The target is the cellobiose-specific IIA component of a PTS system from Eubacteriales.

Target sequence: MEMNEMVIFGIISNAGNARGFAYEAIEAAEKSEFEKADALLKEGHEAIGEAHKFQTEMIHAEAQGNHIEFNIILVHAQDHLMTAMSELNMAEKFIKLYRKMEEKCGGSK

Starting nanobody sequence: QVQLVESGGGLVQPGGSLRLSCAASGFISSFARIGWYRQAPGKQRELVARFVSGSTAEYADSVKGRFTISGDNAKNTVYLQMNSLKPEDTAVYYCNASRYDPDGPRTRLHYWGQGTQVTVSS

Here is the predicted structure of the unmutated complex.
Amino acid sequence: MEMNEMVIFGIISNAGNARGFAYEAIEAAEKSEFEKADALLKEGHEAIGEAHKFQTEMIHAEAQGNHIEFNIILVHAQDHLMTAMSELNMAEKFIKLYRKMEEKCGGSK
Amino acid sequence: QVQLVESGGGLVQPGGSLRLSCAASGFISSFARIGWYRQAPGKQRELVARFVSGSTAEYADSVKGRFTISGDNAKNTVYLQMNSLKPEDTAVYYCNASRYDPDGPRTRLHYWGQGTQVTVSS
Repeated sequence: MEMNEMVIFGIISNAGNARGFAYEAIEAAEKSEFEKADALLKEGHEAIGEAHKFQTEMIHAEAQGNHIEFNIILVHAQDHLMTAMSELNMAEKFIKLYRKMEEKCGGSK
Repeated sequence: QVQLVESGGGLVQPGGSLRLSCAASGFISSFARIGWYRQAPGKQRELVARFVSGSTAEYADSVKGRFTISGDNAKNTVYLQMNSLKPEDTAVYYCNASRYDPDGPRTRLHYWGQGTQVTVSS
């Protein structure tokens, strides 16, 4: 079992979880469930934190002279991480927008 | 594939304690949520306790202060420490884990264990 494969899986899976939470947070905000949306957004950030722990492990190995083989699967993992972070940031903006819409419409008219 | 195996159930007197274990065949830190549900005879399955993204614990109101969820990443195992047990805690306890498919649509994947019986009676 390759340590690189385990780290790559850890990055991909946790980035996927972060993305999942981000879209669930947007869906909650669409329904004006803003406390739920905030909690889901926080879960998304925590999942990003888990993914970063695996990335940090690779950086420490490289700094110690244990060169990490660069390959397509590692690039794929980085794409998952970067896109999940971007989508999480955008989800925060969508939640702010829905909250502002709720305030302007007064919840009725 | 992901397999979850529960253990630690049994018969215990009211006020007693039990510790349930859920051994996972994969890294528990990879799950979006992992924890415990229970189902009493004739009742719906209900949440007991779970980790959200491996760090935040959520508890049903009926078990707060009596049950504690914990995890051991090195053993890929999640535990439920059940203290001050009551007859109404009698149920089959199931381990559940979920995560998203990173390469597919936003569909949450769910995995269930087969359950372990907890019986609280005099």

All structures and binding outcomes here are computer predictions, and none was measured.

The first mutant combined S to Y at position 30, V to T at position 52 and D to E at position 103, numbering sequentially along the chain. In CDR1, S30 had touched target F9 and made a backbone hydrogen bond to N17. In CDR2, V52 had rested against target E43, and in CDR3, D103 had hydrogen-bonded to target H80. Compared with the starting design, the mutant was predicted to enhance affinity greatly, and it became the running best.

Y30 kept the serine's contacts, spread its ring over target G10, S13 and F54, and hydrogen-bonded to the backbone of M6. T52 added a hydrogen bond to target E46, and E103 reached H76 as well as H80. A glycine leaves room on a helix face that a ring could fill, but the gain cannot be assigned to any one edit.

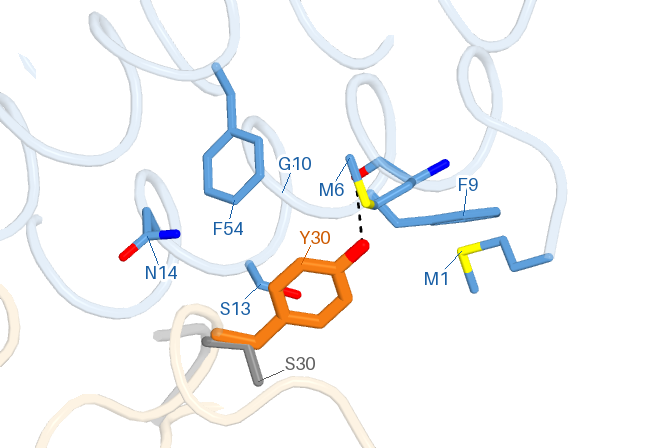
S to Y at position 30 near target M6, F9, G10, S13 and F54, with the old side chain gray, the new one orange and the target's residues blue. Dashes in these pictures mark polar contacts in a single prediction; the discussion ignores those that don't recur across predictions.

Next came R to N at position 106 in CDR3, where the arginine had lain against target Y23. Predicted binding was about level, and the running best stayed. N106 still touched Y23, suggesting that this contact needed neither length nor charge.

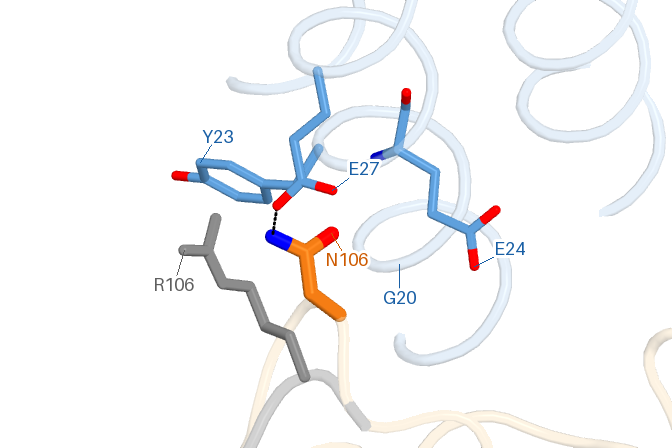
R to N at position 106, with target G20, Y23, E24 and E27.

T to I at position 52 replaced the threonine that touched target E43 and hydrogen-bonded to E46. This variant was expected to bind less tightly than the running best and was dropped. I52 only grazed the two glutamates, and the binder's T56 also lost its bond to E46. Isoleucine has no hydroxyl to offer a carboxylate, which probably mattered on this acidic patch.

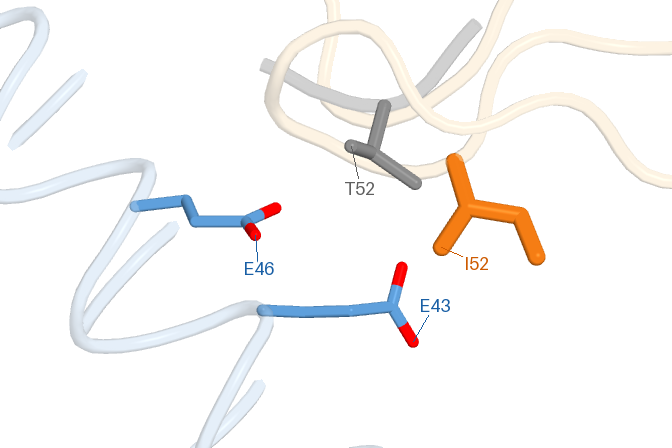
T to I at position 52, with target E43 and E46.

T to Y at position 52 was then paired with P to Y at position 102, a CDR3 proline that sat against target I12. The modelled effect on binding was a large reduction. Y52 touched target E43 but made no bond to E46, while Y102 contacted I12 and S13. The lost bond or the loss of proline's rigidity may have outweighed the added contact.

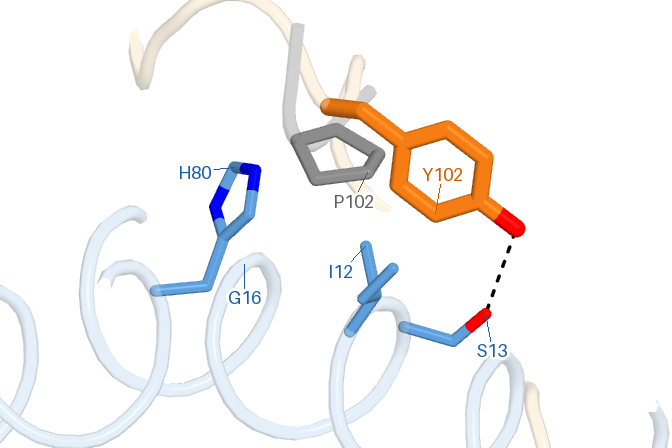
P to Y at position 102, with target I12, S13, G16 and H80.

T to R at position 56 changed a CDR2 residue that hydrogen-bonded to target E46. It was predicted to enhance affinity, and the mutant became the running best. R56 formed a salt bridge with E46 and lay against both that residue and target K42. The ion pair and extra contact apparently outweighed the nearby positive charge of K42.

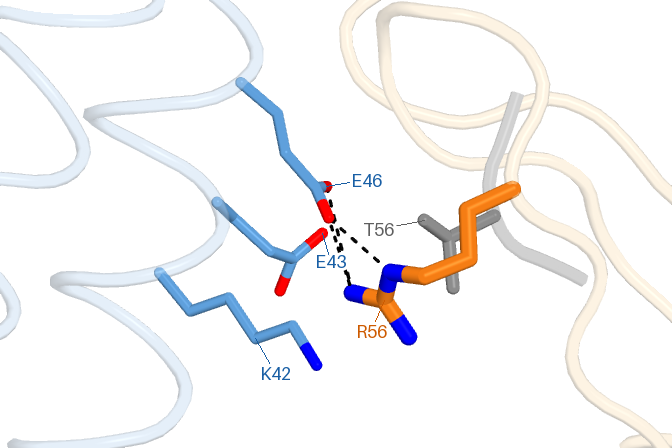
T to R at position 56, with target K42, E43 and E46.

The next mutant carried S to R at position 29 and R to Q at position 99. In CDR1, S29 had touched target F54 and made a backbone hydrogen bond to N14, while R99 in CDR3 had only brushed target N17. Predicted binding went up, and both edits were carried forward. R29 kept the serine's contacts and added salt bridges to target E50 and E57, while Q99 stayed peripheral. The bridges are the likelier explanation, although neither edit was tested alone.

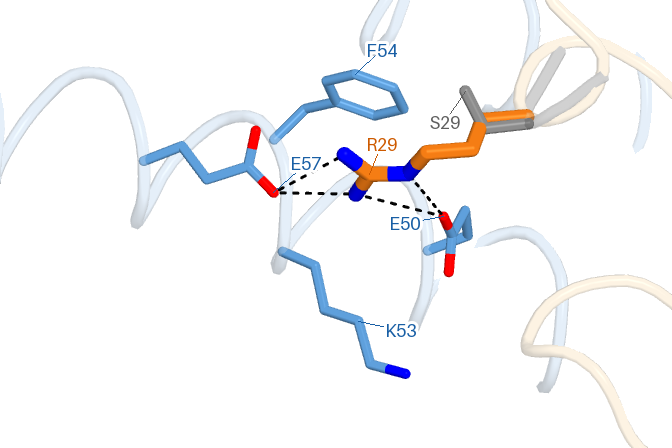
S to R at position 29, with target E50, K53, F54 and E57.

R to L at position 33 came with P to S at position 102. R33, in CDR1, had formed a salt bridge with target E43, and P102 had contacted I12. The variant was expected to bind far less tightly than the running best. L33 met target F21, the binder's R50 took over E43, and S102 made only glancing contacts. R29 also lost its hold on target N14, E50 and F54, so the binder may have shifted as a whole.

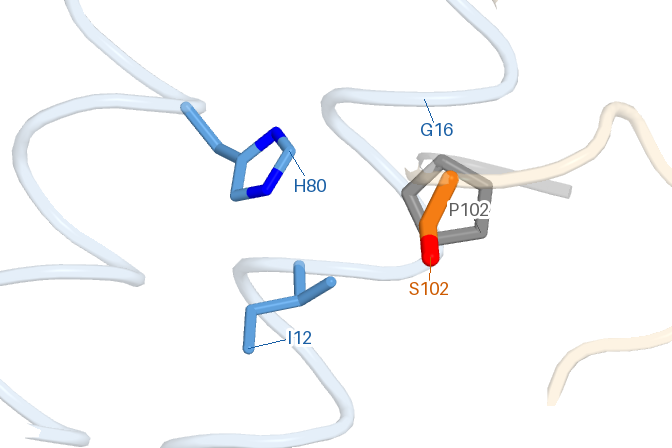
P to S at position 102, with target I12, G16 and H80.

Another mutant combined F to K at position 27, S to R at position 53 and E to S at position 103. F27, in CDR1, had touched target M1 and M6, S53 in CDR2 had sat against E46 and A47, and E103 had bonded to H76 and H80. Modelled engagement was much reduced. K27 kept only M6, and S103 had no lasting contact. R53 gained a salt bridge to target E50, but T52 lost its bond to E46 and R56 lost close contact with K42 and E46. A long side chain at 53 may have crowded its neighbours.

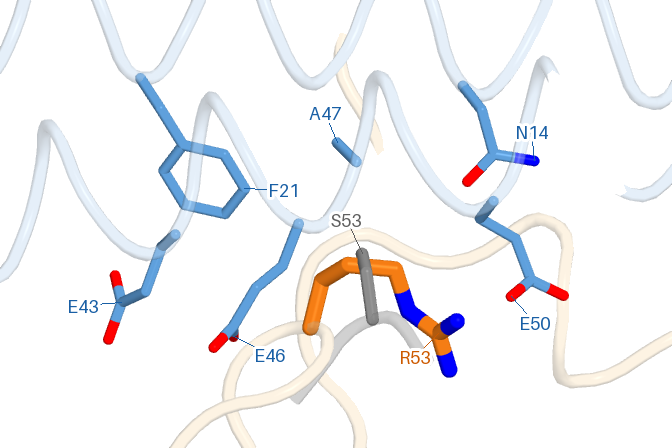
S to R at position 53, with target E43, E46, A47 and E50.

F to M at position 27 and S to F at position 53 revisited the residues beside target M1 and M6, and E46 and A47, respectively. The pair was predicted to reduce affinity greatly. M27 touched target M6 and F54, while F53 met E50 instead. T52 and R56 suffered the same losses as before, again suggesting little room at 53.

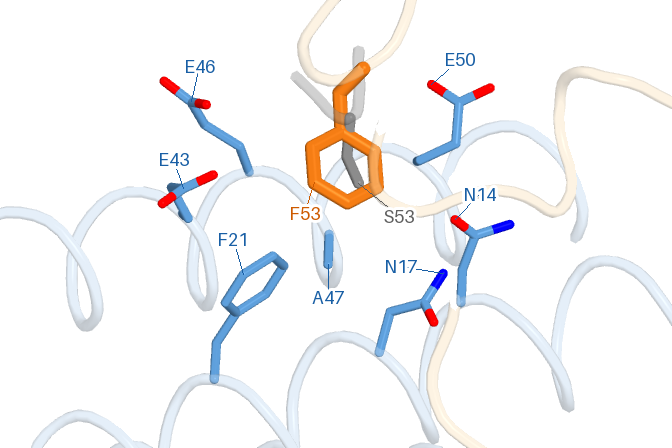
S to F at position 53, with target E43, E46, A47 and E50.

R to S at position 29, Y to G at position 30 and E to L at position 103 came together. The old residues had engaged target E50 and E57, the surface around G10, and H76 and H80, respectively. Predicted binding fell steeply. S29 made no salt bridges, G30 kept only its backbone bond to target N17, and L103 scarcely reached the histidines. The backbone bonds of CDR1 survived, so they seem insufficient without its side chains.

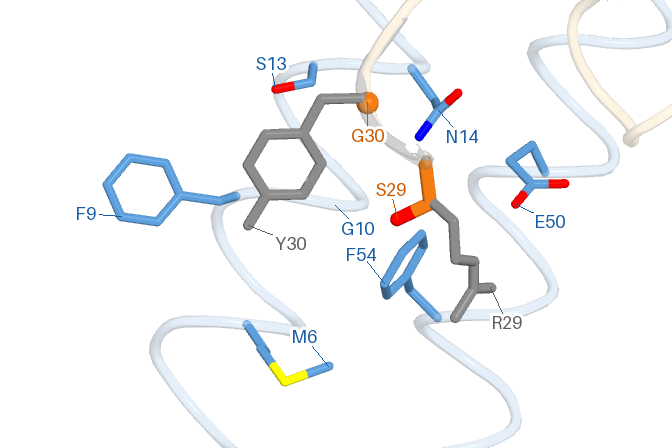
Y to G at position 30 and R to S at position 29, with target F9, G10, S13, E50 and F54.

Y to N at position 30 and R to L at position 33 replaced the ring over target G10 and the salt bridge to E43. This variant was expected to bind much less tightly. N30 merely brushed target N14, L33 again met F21, and R29 lost its links to N14 and E50. New contacts from CDR2 to target E43 and E46 apparently could not make up for a loosened CDR1.

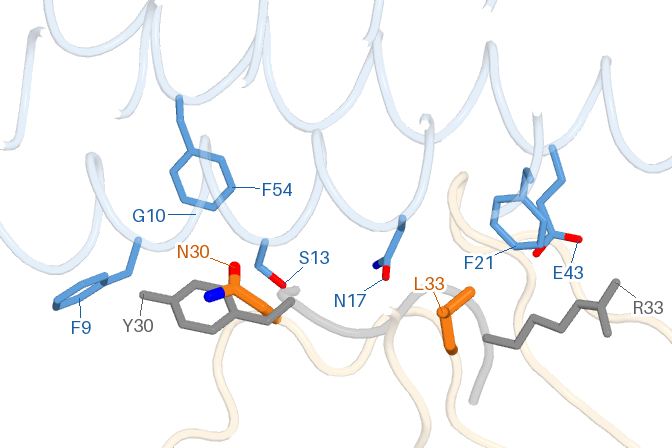
Y to N at position 30 and R to L at position 33, with target F9, G10, F21, E43 and F54.

R to Q at position 29 was tried with P to S at position 102, changing the partners of target E50 and E57 and of I12. The modelled effect was weaker engagement. Q29 kept target N14 and F54 but, being neutral, formed no salt bridges, and S102 still touched I12. Lost charge pairing is a plausible cause, though a more flexible CDR3 could also have contributed.

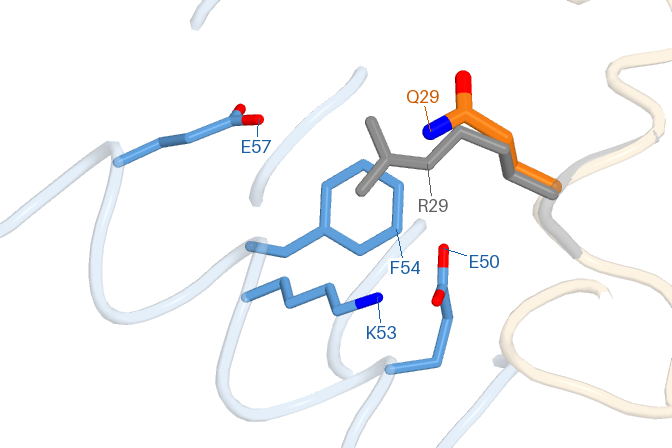
R to Q at position 29, with target E50, K53, F54 and E57.

The next mutant had T to R at position 52, G to E at position 54 and R to I at position 106. T52 had engaged target E43 and E46, G54 had skimmed E50 and K53, and R106 had touched Y23. Together the edits were predicted to reduce affinity. R52 made a salt bridge to E46 but left E43, E54 found no steady partner, and I106 touched target R19 and Y23. Placing another acid near target E50 may have offset the new bridge.

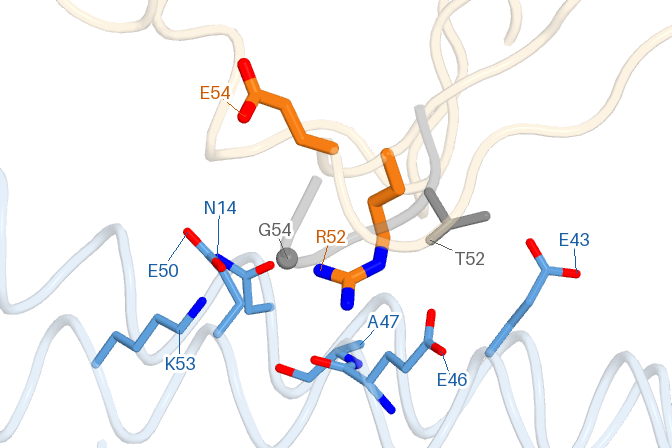
T to R at position 52 and G to E at position 54, with target E43, E46, E50 and K53.

Y to F at position 30 was combined with R to A at position 56 and Q to I at position 99. Y30's bonds had included one to the backbone of target M6, R56 had paired with E46, and Q99 had brushed N17. Predicted binding went down. F30 covered the same surface without the M6 bond, A56 hardly reached E46, and I99 remained marginal. The drop was smaller than in mutants that lost the ring at 30, hinting that the ring mattered more than its hydroxyl.

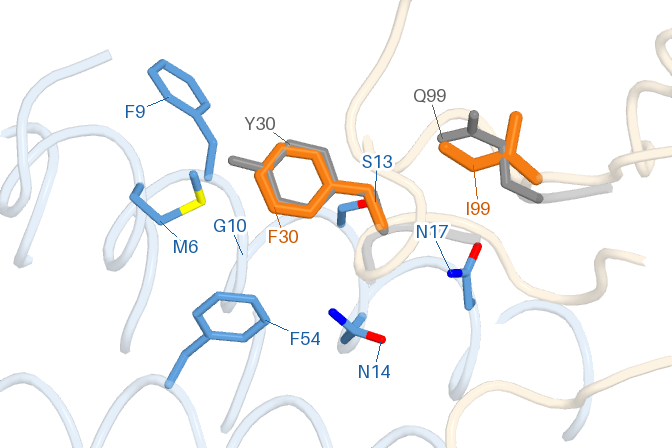
Y to F at position 30 and Q to I at position 99, with target M6, F9, G10, S13, N17 and F54.

R to S at position 29, Y to S at position 30 and R to T at position 56 restored starting residues at the sites facing target E50 and E57, G10, and E46. The variant was expected to bind far less tightly. S29 kept only target N14, S30 only F9 and N17, and T56 just grazed E46. Since T52 and E103 were still present, they seem unable to sustain the improvement by themselves.

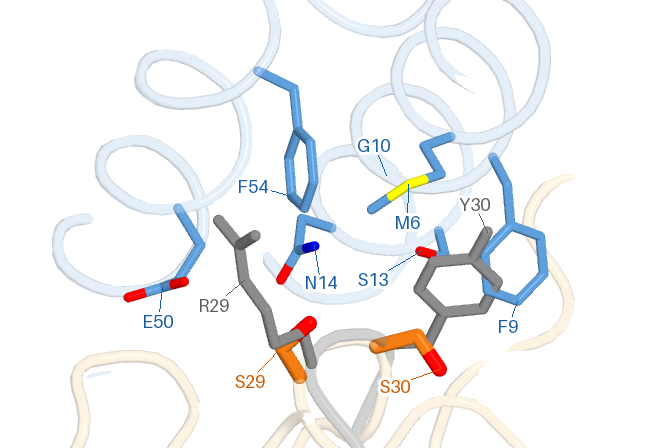
Y to S at position 30 and R to S at position 29, with target F9, G10, N14, E50 and F54.

E to Q at position 103 and R to Q at position 106 altered the partners of target H76 and H80 and of Y23. Modelled engagement was comparable, and the running best stayed. Neither glutamine held a steady contact, which suggests that these interactions had contributed little, however convincing the histidine bonds looked.

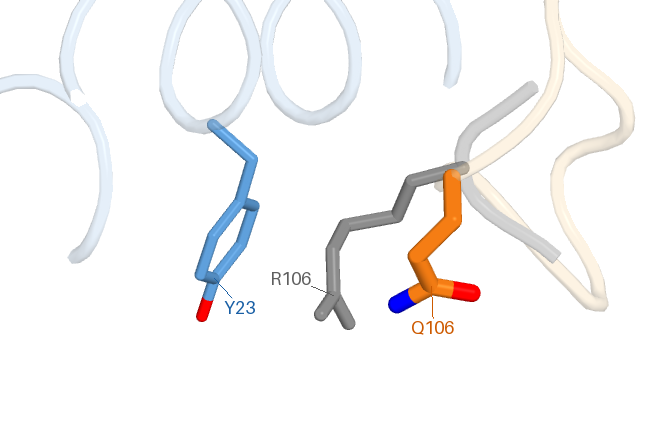
R to Q at position 106, with target Y23.

Y to I at position 30 came with S to A at position 53 and G to Y at position 54. These sites had faced the surface around target G10, E46 and A47, and E50 and K53, respectively. The mutant was predicted to lose much affinity. I30 touched target F9 and S13 but gave up M6, G10 and F54. A53 kept the serine's contacts, Y54 found no lasting partner, and T52 lost its bond to E46. A branched side chain was probably a poor substitute for a flat ring, though the other edits may share the blame.

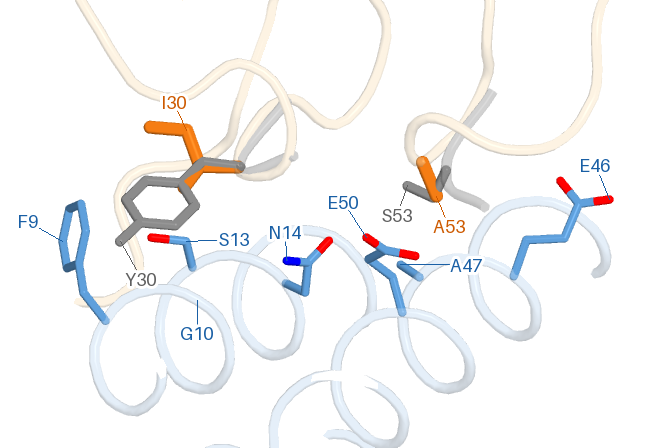
Y to I at position 30 and S to A at position 53, with target F9, G10, S13, E46, A47 and F54.

R to K at position 56 exchanged the arginine that lay against target K42 and paired with E46. Predicted binding went down. K56 stayed near the like charge of K42 but lost the salt bridge and the close contacts. Positive charge alone was apparently not enough without arginine's reach and broad guanidinium group.

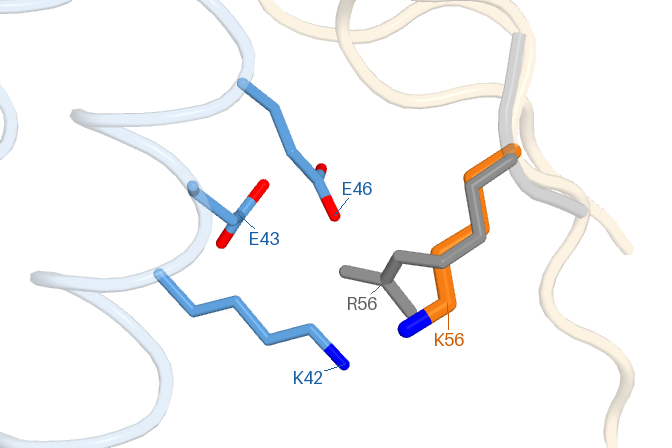
R to K at position 56, with target K42, E43 and E46.

S to N at position 53 changed the small residue against target E46 and A47. This variant was expected to bind less tightly. N53 kept those contacts and added hydrogen bonds to E46 and the backbone of target E43, but T52 lost its own bond to E46. The new bonds may have displaced a better-placed one.

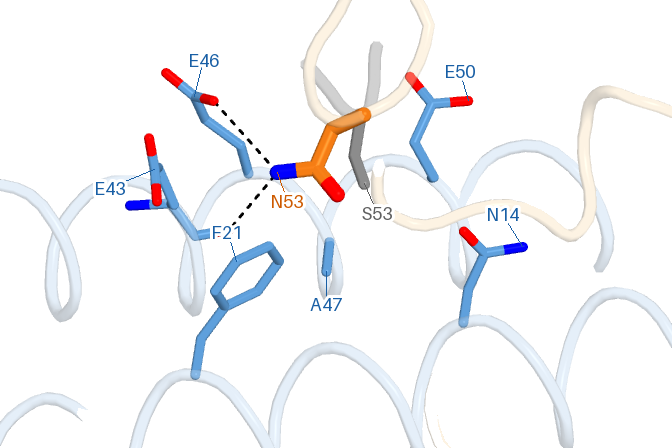
S to N at position 53, with target E43, E46, A47 and E50.

The best design overall was the sixth mutant, predicted to bind far better than the start and modelled with a confident interface. It carried R29, Y30, T52, R56, Q99 and E103.

Final sequence: QVQLVESGGGLVQPGGSLRLSCAASGFIRYFARIGWYRQAPGKQRELVARFTSGSRAEYADSVKGRFTISGDNAKNTVYLQMNSLKPEDTAVYYCNASQYDPEGPRTRLHYWGQGTQVTVSS

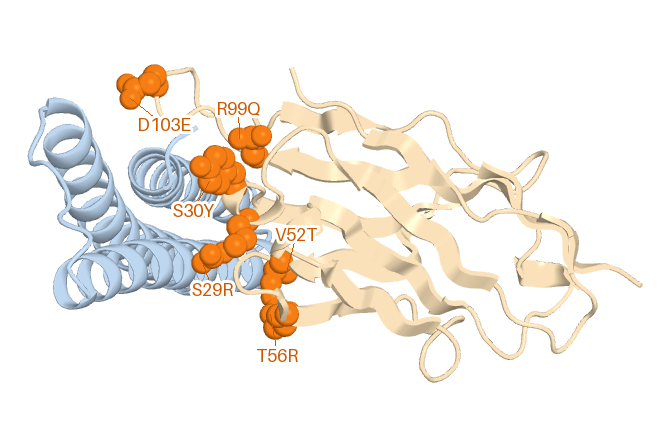
The whole final complex, with the target pale blue, the binder pale orange and the side chains that differ from the start as orange spheres.

For this target, the predictions favor an aromatic ring at binder position 30, preferably tyrosine, lying over target F9, G10, S13 and F54. They favor arginines facing the target's glutamates, at 29 for E50 and E57, at 33 for E43 and at 56 for E46. Around target E46, they also favor small hydroxyl-bearing residues, threonine at 52 and serine at 53. The single edits support the choices at 52, 53 and 56, while those at 29, 30 and 33 rest on combined edits.

The binder's F27, G54 and P102 are best kept, although none was changed alone. Its Y100, against target N17, G20, F21 and E24, and R108, paired with E24, were never varied. Positions 103 and 106 appear tolerant. The predictions disfavor larger side chains at 52 and 53, lysine at 56, losing the ring at 30, and new contacts that cost the existing hold on target E46.